# Tuning a nanobody against a Brevundimonas XRE-family regulator

The target is a Brevundimonas transcriptional regulator with an XRE-family helix-turn-helix domain: MSDEPTASDLLKAAIGERLMIWRLALRMSRESVARKADVSVDYVYRLEQGWEDPTVTTLHALALALETNLHELLEVSGEELGLAADNAAKMRPV

The starting binder is a 114-residue nanobody: QVQLVESGGGLVQAEGSLRLSCLVSGDVSNLNLMGWYRQAPGKQREFVARIIIDDYIEYADSVRGRFTISKDNSKKTLYLQMGSLQPEDTAVYYCRLRERGSYWGQGTQVTVSS

The two are predicted to dock like this:
């Protein structure tokens, strides 16, 4: 019964938020992104909540749907990555 | 037709400050996904700062805490306030707008002397 997020949880949350804000900046619905990326609307929603661990090819399809590329889509802030790395270090076995 | 024109570059001493402006002209639907990039001689163009939408702002680690990106929608202008400038900040700075594709300005030279 863990009460702290893992490094993986933090990364998925960061990616999900980034997907959501990019979609909103382009004024695209989840339905439109899902159709272009050939995934379900529920899957897009779950990704944005950080509840899914997407494959690289799924992220690529989402980047294309958002009219961008993987490099630009995955530019997560160093602060967010630093928090994930710090949490991962705390969670490592002794 | 959309055009981006950067201004405000120049020569400045280390630890100095500069403010870059990027004027957007033409018919655009919004000013989301605007940002600054830079390219030093012999290096690849690199990301500096971006406003995705509203208060969602990102900075490259190398400039976080020293640079501030902002925009004025009524003036259709993006800004980059650069402080604590160092020689390694020397580059041509480019403005970018993502609207139905990607628009780039011509660039403005920033040179930081020691």
């Amino acid at each position: 019964m863990s009460d702290e997020p893992t490094a993986s949880d933090l990364l998925k949350a960061a990616i999900g938020e980034r997907l959501m804000i990019w979609r909103l900046a382009l004024r695209m619905s989840r339905e439109s992104v899902a159709r272009k990326a050939d995934v379900s609307v529920d899957y897009v929603y779950r990704l944005e909540q950080g509840w899914e661990d997407p494959t690289v090819t799924t992220l690529h399809a989402l980047a294309l749907a958002l009219e961008t590329n993987l490099h630009e889509l995955l530019e997560v802030s160093g602060e967010e990555l630093g928090l994930a790395a710090d949490n991962a270090a705390k969670m490592r076995p002794v | 037709q959309v055009q981006l024109v950067e201004s405000g570059g120049g020569l400045v001493q280390a630890e100095g400050s500069l403010r870059l402006s990027c004027l957007v002209s033409g018919d655009v639907s919004n000013l989301n996904l605007m940002g600054w990039y830079r390219q030093a001689p012999g290096k690849q163009r690199e990301f500096v700062a971006r406003i995705i939408i509203d208060d969602y702002i990102e900075y490259a680690d190398s400039v976080r805490g020293r640079f501030t990106i902002s925009k004025d929608n009524s003036k259709k202008t993006l800004y980059l306030q650069m402080g604590s400038l160092q020689p390694e900040d020397t580059a041509v700075y480019y403005c970018r707008l993502r609207e139905r594709g990607s628009y780039w300005g011509q660039g403005t030279q920033v040179t930081v002397s020691s």

The target site has a hydrophobic helical patch (I21, W22, L24, A25, L26) bordered by R18 and several glutamates, including E17, E67, E72 and E75. Numbering runs sequentially along each chain, without an antibody scheme.

Each variant is built on and compared with the template, the best design so far. All structures and effects on binding are computed, not measured.

## Variant 1

We swap D to Y at position 55, Y to R at 56 and R to K at 98. D55 has no steady contact, Y56 rests on target E17 and I21, and R98 bonds to target E67, T68 and E72.

With these swaps in place, predicted binding rises, and this becomes the template. Y55 hydrogen-bonds to target E17, R56 forms a salt bridge with it, and both touch I21. K98 meets target L26 and keeps the E67 backbone bond but loses T68 and E72. Replacing an acid and adding a base near E17 plausibly helps, though no swap is isolated.

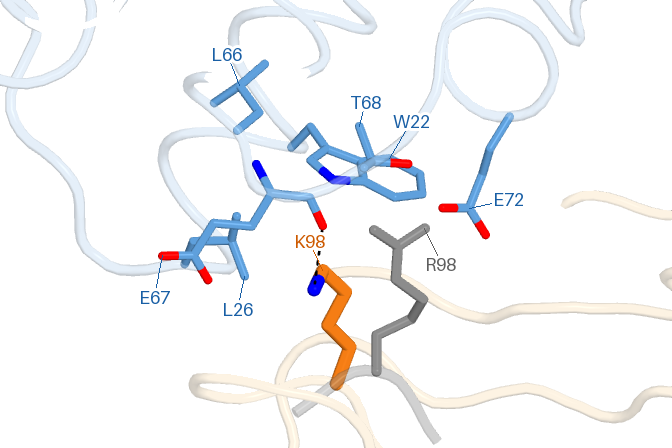
R to K at position 98 (old side chain gray, new orange), with target L26, E67, T68 and E72 in blue. Only one of the repeated predictions is pictured each time, with dashes for its possible hydrogen bonds; a bond that most other predictions lack is treated as absent in the text.

## Variant 2

We swap N to E at position 32, D to F at 54, Y to V at 55 and E to R at 58. N32 bonds to the target's A25 backbone, D54 lacks steady contacts, Y55 meets target E17 and I21, and E58 pairs with target R18.

If we introduce these swaps, we see far looser predicted binding, with no reliable pose. An arginine facing target R18 may turn attraction into repulsion.

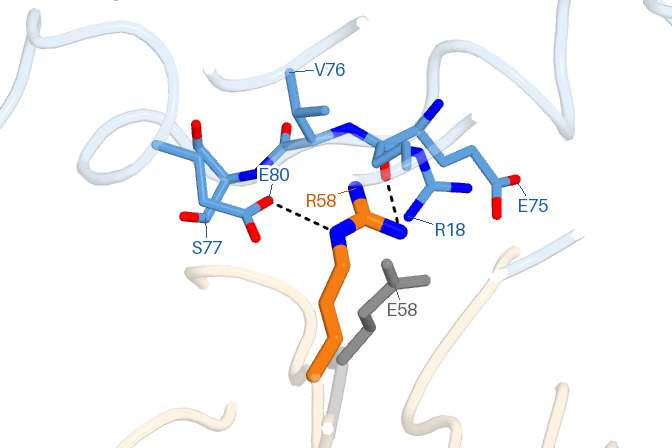
E to R at position 58, with target R18, E75 and E80.

## Variant 3

We swap L to I at position 33, I to G at 53, K to I at 98 and E to G at 99. L33 touches target W22 and A25, I53 target I21 and A25, and K98 target L26 and E67. E99 grazes target L26.

Predicted affinity comes out ahead, giving a new template. I33 adds target L26, I98 lies against target W22 and E67, and both glycines make little contact. Y55 trades its bond to target E17 for contact with L24 and A25. Together, the swaps seem to cover the hydrophobic patch better.

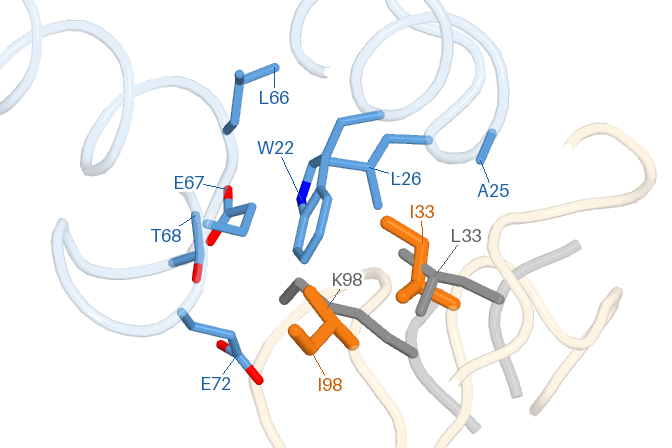
K to I at position 98 and L to I at 33, with target W22, A25, L26 and E67.

## Variant 4

We swap N to L at position 32, Y to I at 55 and E to D at 58. N32 bonds to target A25, Y55 covers target I21, L24 and A25, and E58 pairs with target R18.

This variant is predicted to be a much weaker binder, with no dependable pose. Leucine's side chain cannot hydrogen-bond, and the shorter aspartate may not reach target R18.

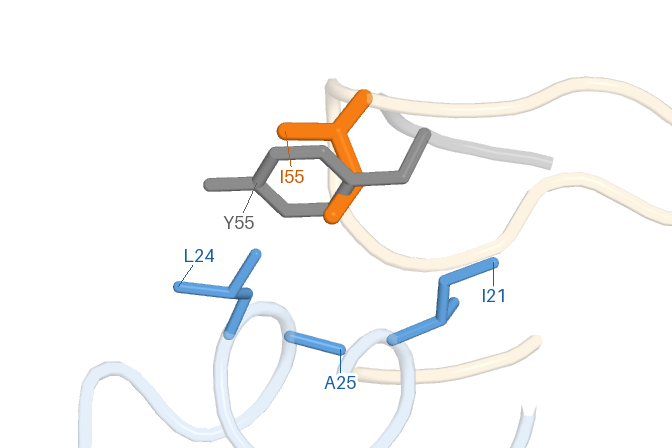
Y to I at position 55, with target I21, L24 and A25.

## Variant 5

We swap I to L at position 33, E to Q at 58 and Y to L at 59. I33 sits against target W22, A25 and L26, E58 pairs with target R18, and Y59 has no steady partner.

The variant shows far poorer computed binding and cannot be placed confidently. Neutralizing the partner of target R18 is one possible cause.

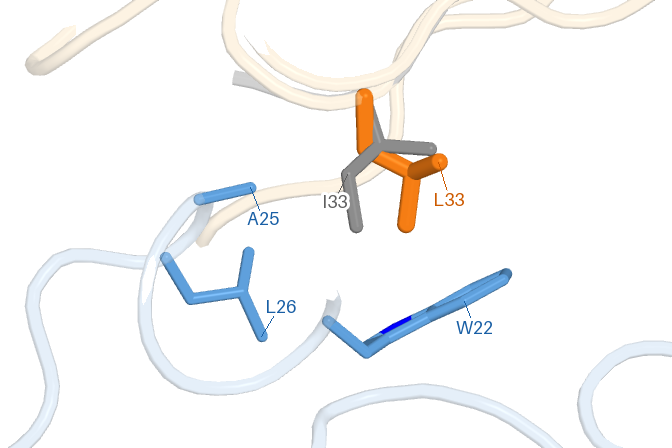
I to L at position 33, overlaid on the template's pose, with target W22, A25 and L26.

## Variant 6

We swap I to L at position 52, Y to L at 55 and Y to A at 59. I52 touches target I21 and W22, Y55 spans target I21, L24 and A25, and Y59 lacks steady contacts.

With these swaps in place, predicted binding falls. L52 keeps both partners and A59 gains none, while L55 loses target A25. Leucine may cover the helix less fully than an aromatic ring.

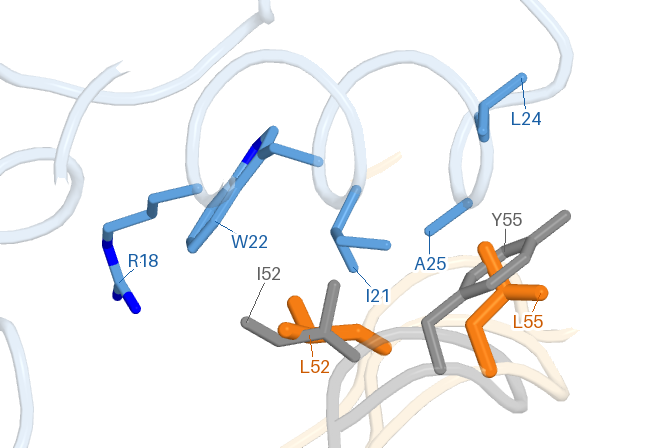
Y to L at position 55 and I to L at 52, with target I21, W22, L24 and A25.

## Variant 7

We swap R to F at position 50, G to T at 53 and Y to K at 55. R50 lies on target W22 and pairs with E75, G53 grazes target A25, and Y55 covers the hydrophobic patch.

If we introduce these swaps, modelled binding is far looser and the pose uncertain. Losing a salt bridge and putting charge on a nonpolar surface could both hurt.

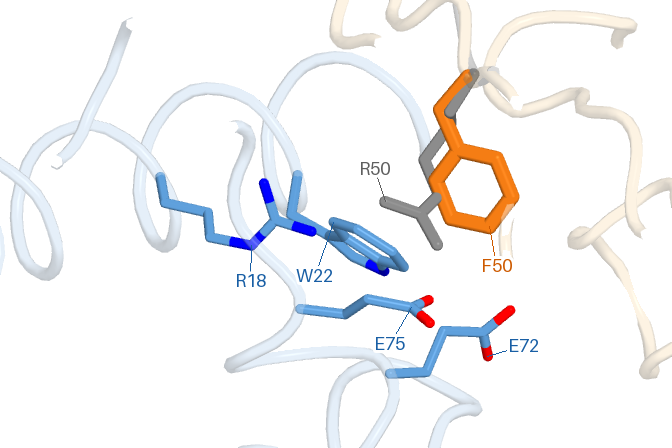
R to F at position 50, overlaid on the template's pose, with target R18, W22, E72 and E75.

## Variant 8

We swap I to L at position 33, Y to D at 55 and R to Y at 56. I33 and Y55 cover the hydrophobic patch, while R56 pairs with target E17 and E80.

Predicted affinity comes out far behind, without a reliable pose. These reversions remove a base and restore an acid near target E17, probably a poor electrostatic match.

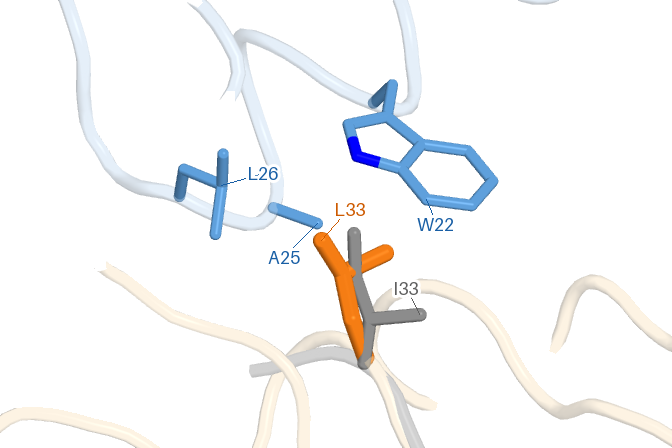
I to L at position 33, overlaid on the template's pose, with target W22, A25 and L26.

## Variant 9

We swap R to G at position 100, in CDR3. R100 has no steady target contact.

This variant is a stronger predicted binder and becomes the template. The G100 backbone hydrogen-bonds to target E67. Glycine's flexibility may let the loop adopt the shape this bond requires.

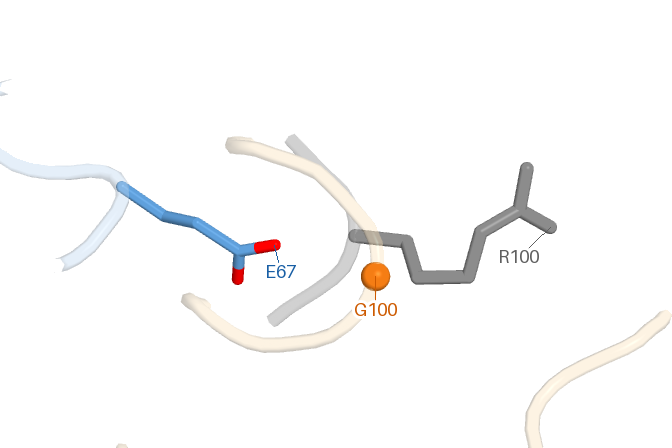
R to G at position 100, with target E67.

## Variant 10

We swap N to H at position 30, I to V at 52, R to Y at 56 and S to N at 102. N30 and S102 graze target R27 and E67 respectively, I52 touches target I21 and W22, and R56 pairs with target E17.

The variant shows far poorer predicted binding, with no trustworthy pose. Losing the salt bridge and shrinking residue 52 may both contribute.

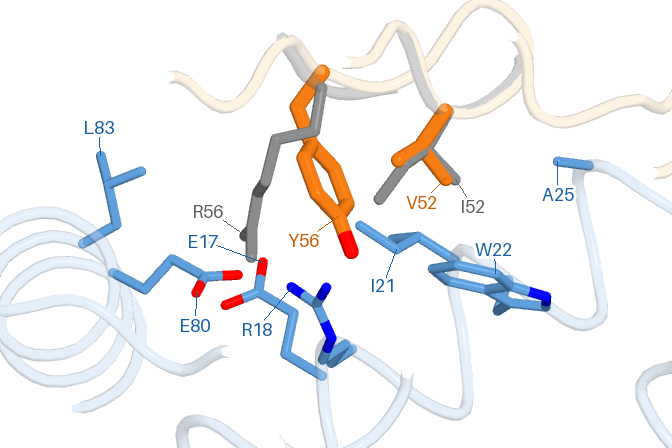
R to Y at position 56 and I to V at 52, overlaid on the template's pose, with target E17, I21 and W22.

## Variant 11

We swap N to M at position 32, I to P at 33, E to K at 58 and G to F at 99. N32 and I33 meet target A25 and L26, E58 pairs with target R18, and G99 skims target L26 and E67.

With these swaps in place, predicted binding falls sharply, and no clear pose emerges. Proline may distort CDR1, and lysine may repel target R18.

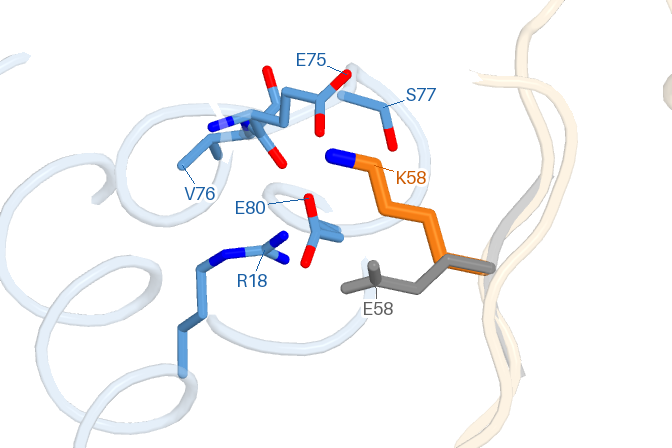
E to K at position 58, overlaid on the template's pose, with target R18, E75 and E80.

## Variant 12

We swap I to F at position 52, Y to I at 55, I to T at 98 and G to Y at 99. I52 and Y55 share target I21, I98 touches target W22 and E67, and G99 skims target L26 and E67.

If we introduce these swaps, we see looser predicted binding. F52 adds target A25, but I55 loses target I21, T98 loses target W22, and Y99 finds no steady partner. Binder N32 also loses its hydrogen bond. The losses apparently outweigh the gains.

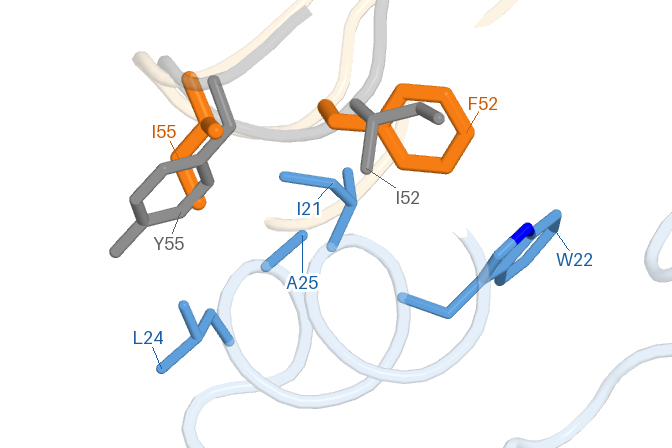
I to F at position 52 and Y to I at 55, with target I21, W22, L24 and A25.

## Variant 13

We swap R to K at position 50, I to P at 52, G to W at 101 and S to T at 102. R50 bridges target E72 and E75, I52 touches target I21 and W22, and G101 and S102 brush target E67.

Computed affinity comes out far behind, with the pose unresolved. Lysine may not span both glutamates as arginine does, and proline may deform CDR2.

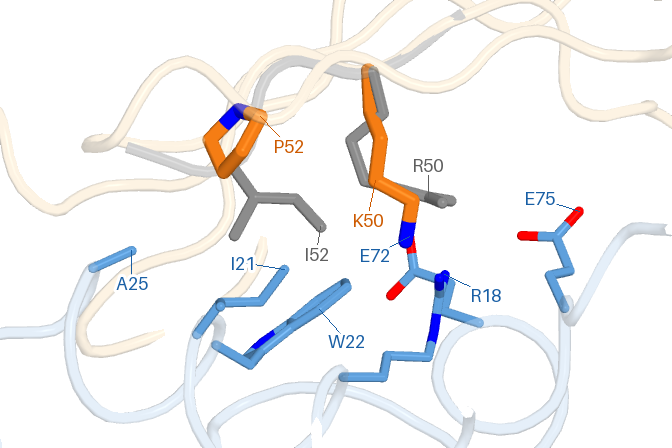
R to K at position 50 and I to P at 52, overlaid on the template's pose, with target I21, W22, E72 and E75.

## Variant 14

We swap N to S at position 30, in CDR1. N30 grazes target R27.

This variant is predicted to be a much weaker binder. S30 has no steady contact, and the pose shifts. Despite some new contacts, N32 loses its bond to target A25, I33 leaves target L26, and Y55 leaves target I21. N30's own contact does not explain this, but it may support the loop's shape.

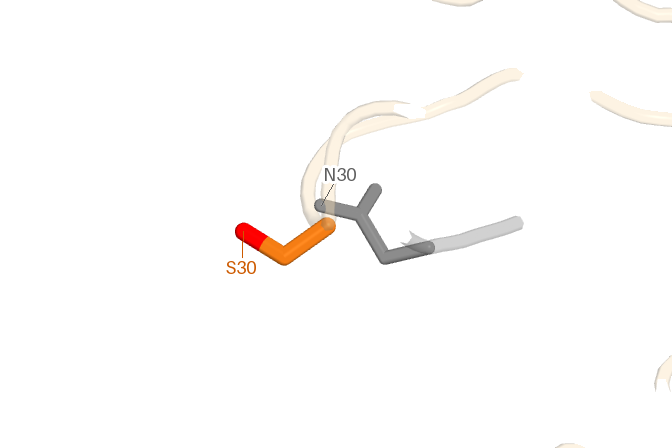
N to S at position 30, with the template overlaid on the new pose and no target residue near enough to draw.

## Variant 15

We swap I to Y at position 33, R to V at 50, Y to V at 55 and G to Y at 100. I33 and Y55 cover the hydrophobic patch, R50 bridges target E72 and E75, and G100 bonds to target E67.

The variant shows far poorer modelled binding and no dependable pose. Crowding at position 33 and lost salt bridges are plausible causes.

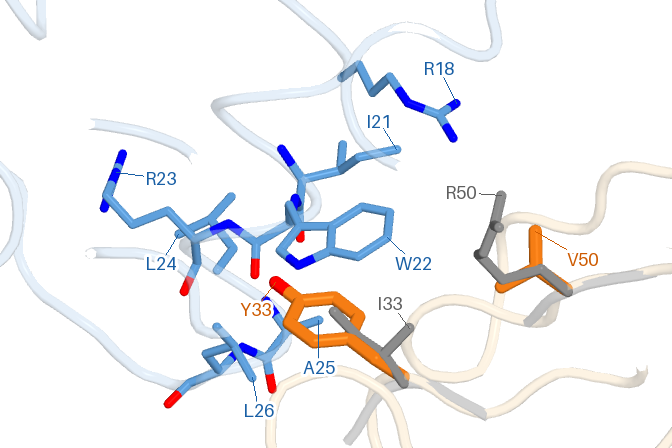
I to Y at position 33 and R to V at 50, overlaid on the template's pose, with target R18, W22, A25 and L26.

## Variant 16

We swap I to W at position 33. I33 nestles against target W22, A25 and L26.

With this swap in place, predicted binding falls steeply, leaving no reliable pose. Tryptophan is also hydrophobic, so its bulk is the likely problem.

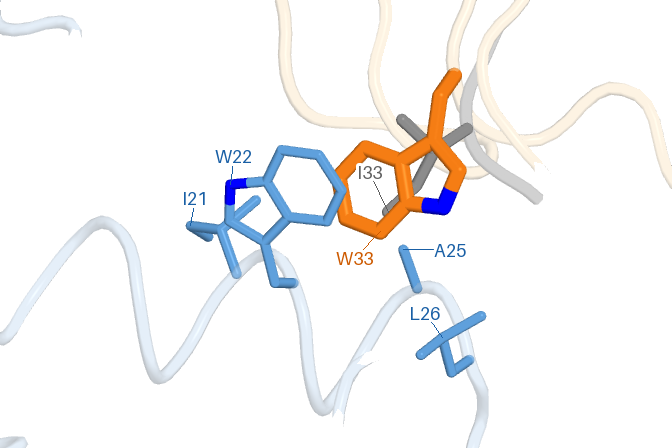
I to W at position 33, with target I21, W22, A25 and L26.

## Variant 17

We swap I to L at position 33, Y to D at 55 and I to R at 98. I33 and Y55 share target A25, and I98 touches target W22 and E67.

If we introduce these swaps, we see far looser predicted binding. R98 bonds to target E67 and E72 but leaves W22, L33 loses target A25, and D55 has no steady contact. The regained polar bonds seem unable to replace the hydrophobic coverage.

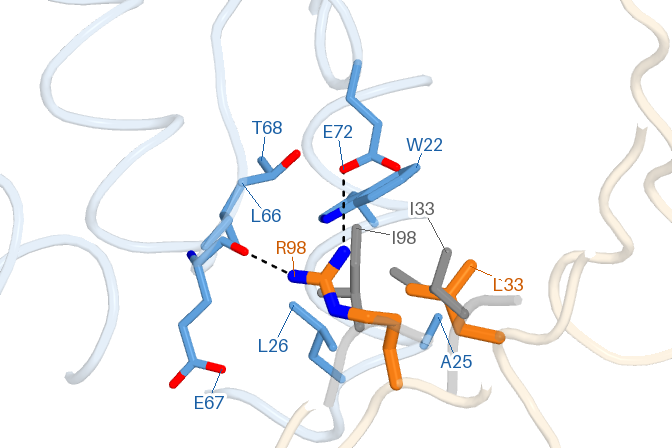
I to R at position 98 and I to L at 33, with target W22, A25, E67 and E72.

## Variant 18

We swap I to W at position 33, G to H at 100 and S to R at 102. I33 touches target W22, A25 and L26, while G100 bonds to target E67 and S102 brushes it.

Predicted affinity comes out far behind, with no clear pose. Variant 16 suggests that W33 alone could account for this.

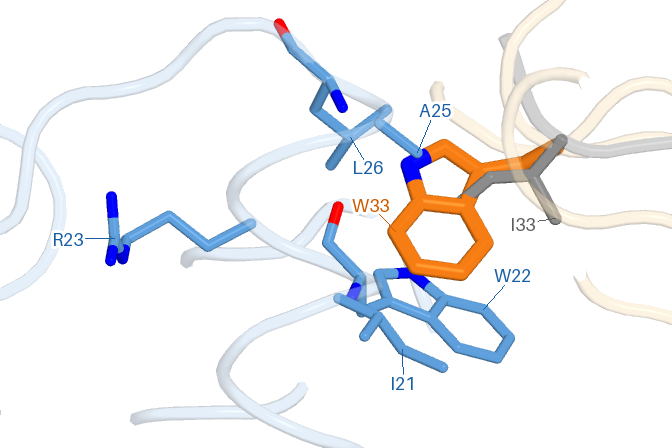
I to W at position 33, overlaid on the template's pose, with target W22, A25 and L26.

## What this target wants

The best design is variant 9, which also carries the swaps of variants 1 and 3: QVQLVESGGGLVQAEGSLRLSCLVSGDVSNLNIMGWYRQAPGKQREFVARIIGDYRIEYADSVRGRFTISKDNSKKTLYLQMGSLQPEDTAVYYCRLIGGGSYWGQGTQVTVSS

Its predicted binding is far better than the starting nanobody's, although confidence in its interface is moderate.

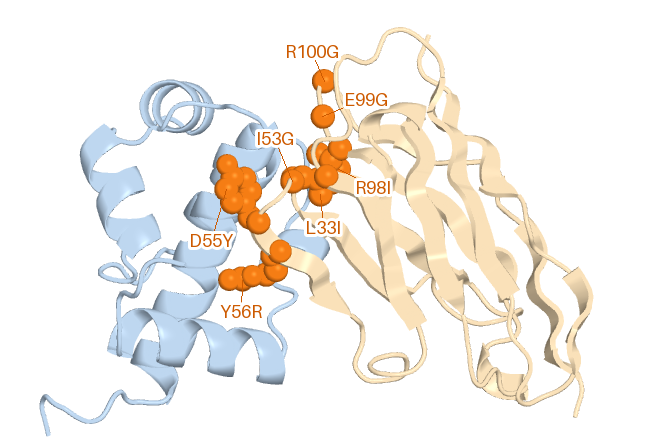
The final complex, with the target pale blue, the binder pale orange and changed side chains as orange spheres.

The predictions favor close hydrophobic coverage of the target's I21 to L26 stretch, using isoleucines at binder positions 33, 52 and 98 and tyrosine at 55. Around that core, they favor matched charges: binder R50 with target E72 and E75, R96 with target E72, R56 with target E17, R64 with target E79, and E58 with target R18. Binder N32, Y37 and G100 add hydrogen bonds to target A25, E72 and E67 respectively.

Single swaps give the clearest advice: prefer glycine to arginine at 100, keep asparagine over serine at 30, and avoid tryptophan at 33. Combined swaps argue more tentatively against replacing Y55, disturbing the salt bridges at 50, 56 and 58, or putting proline at 33 or 52.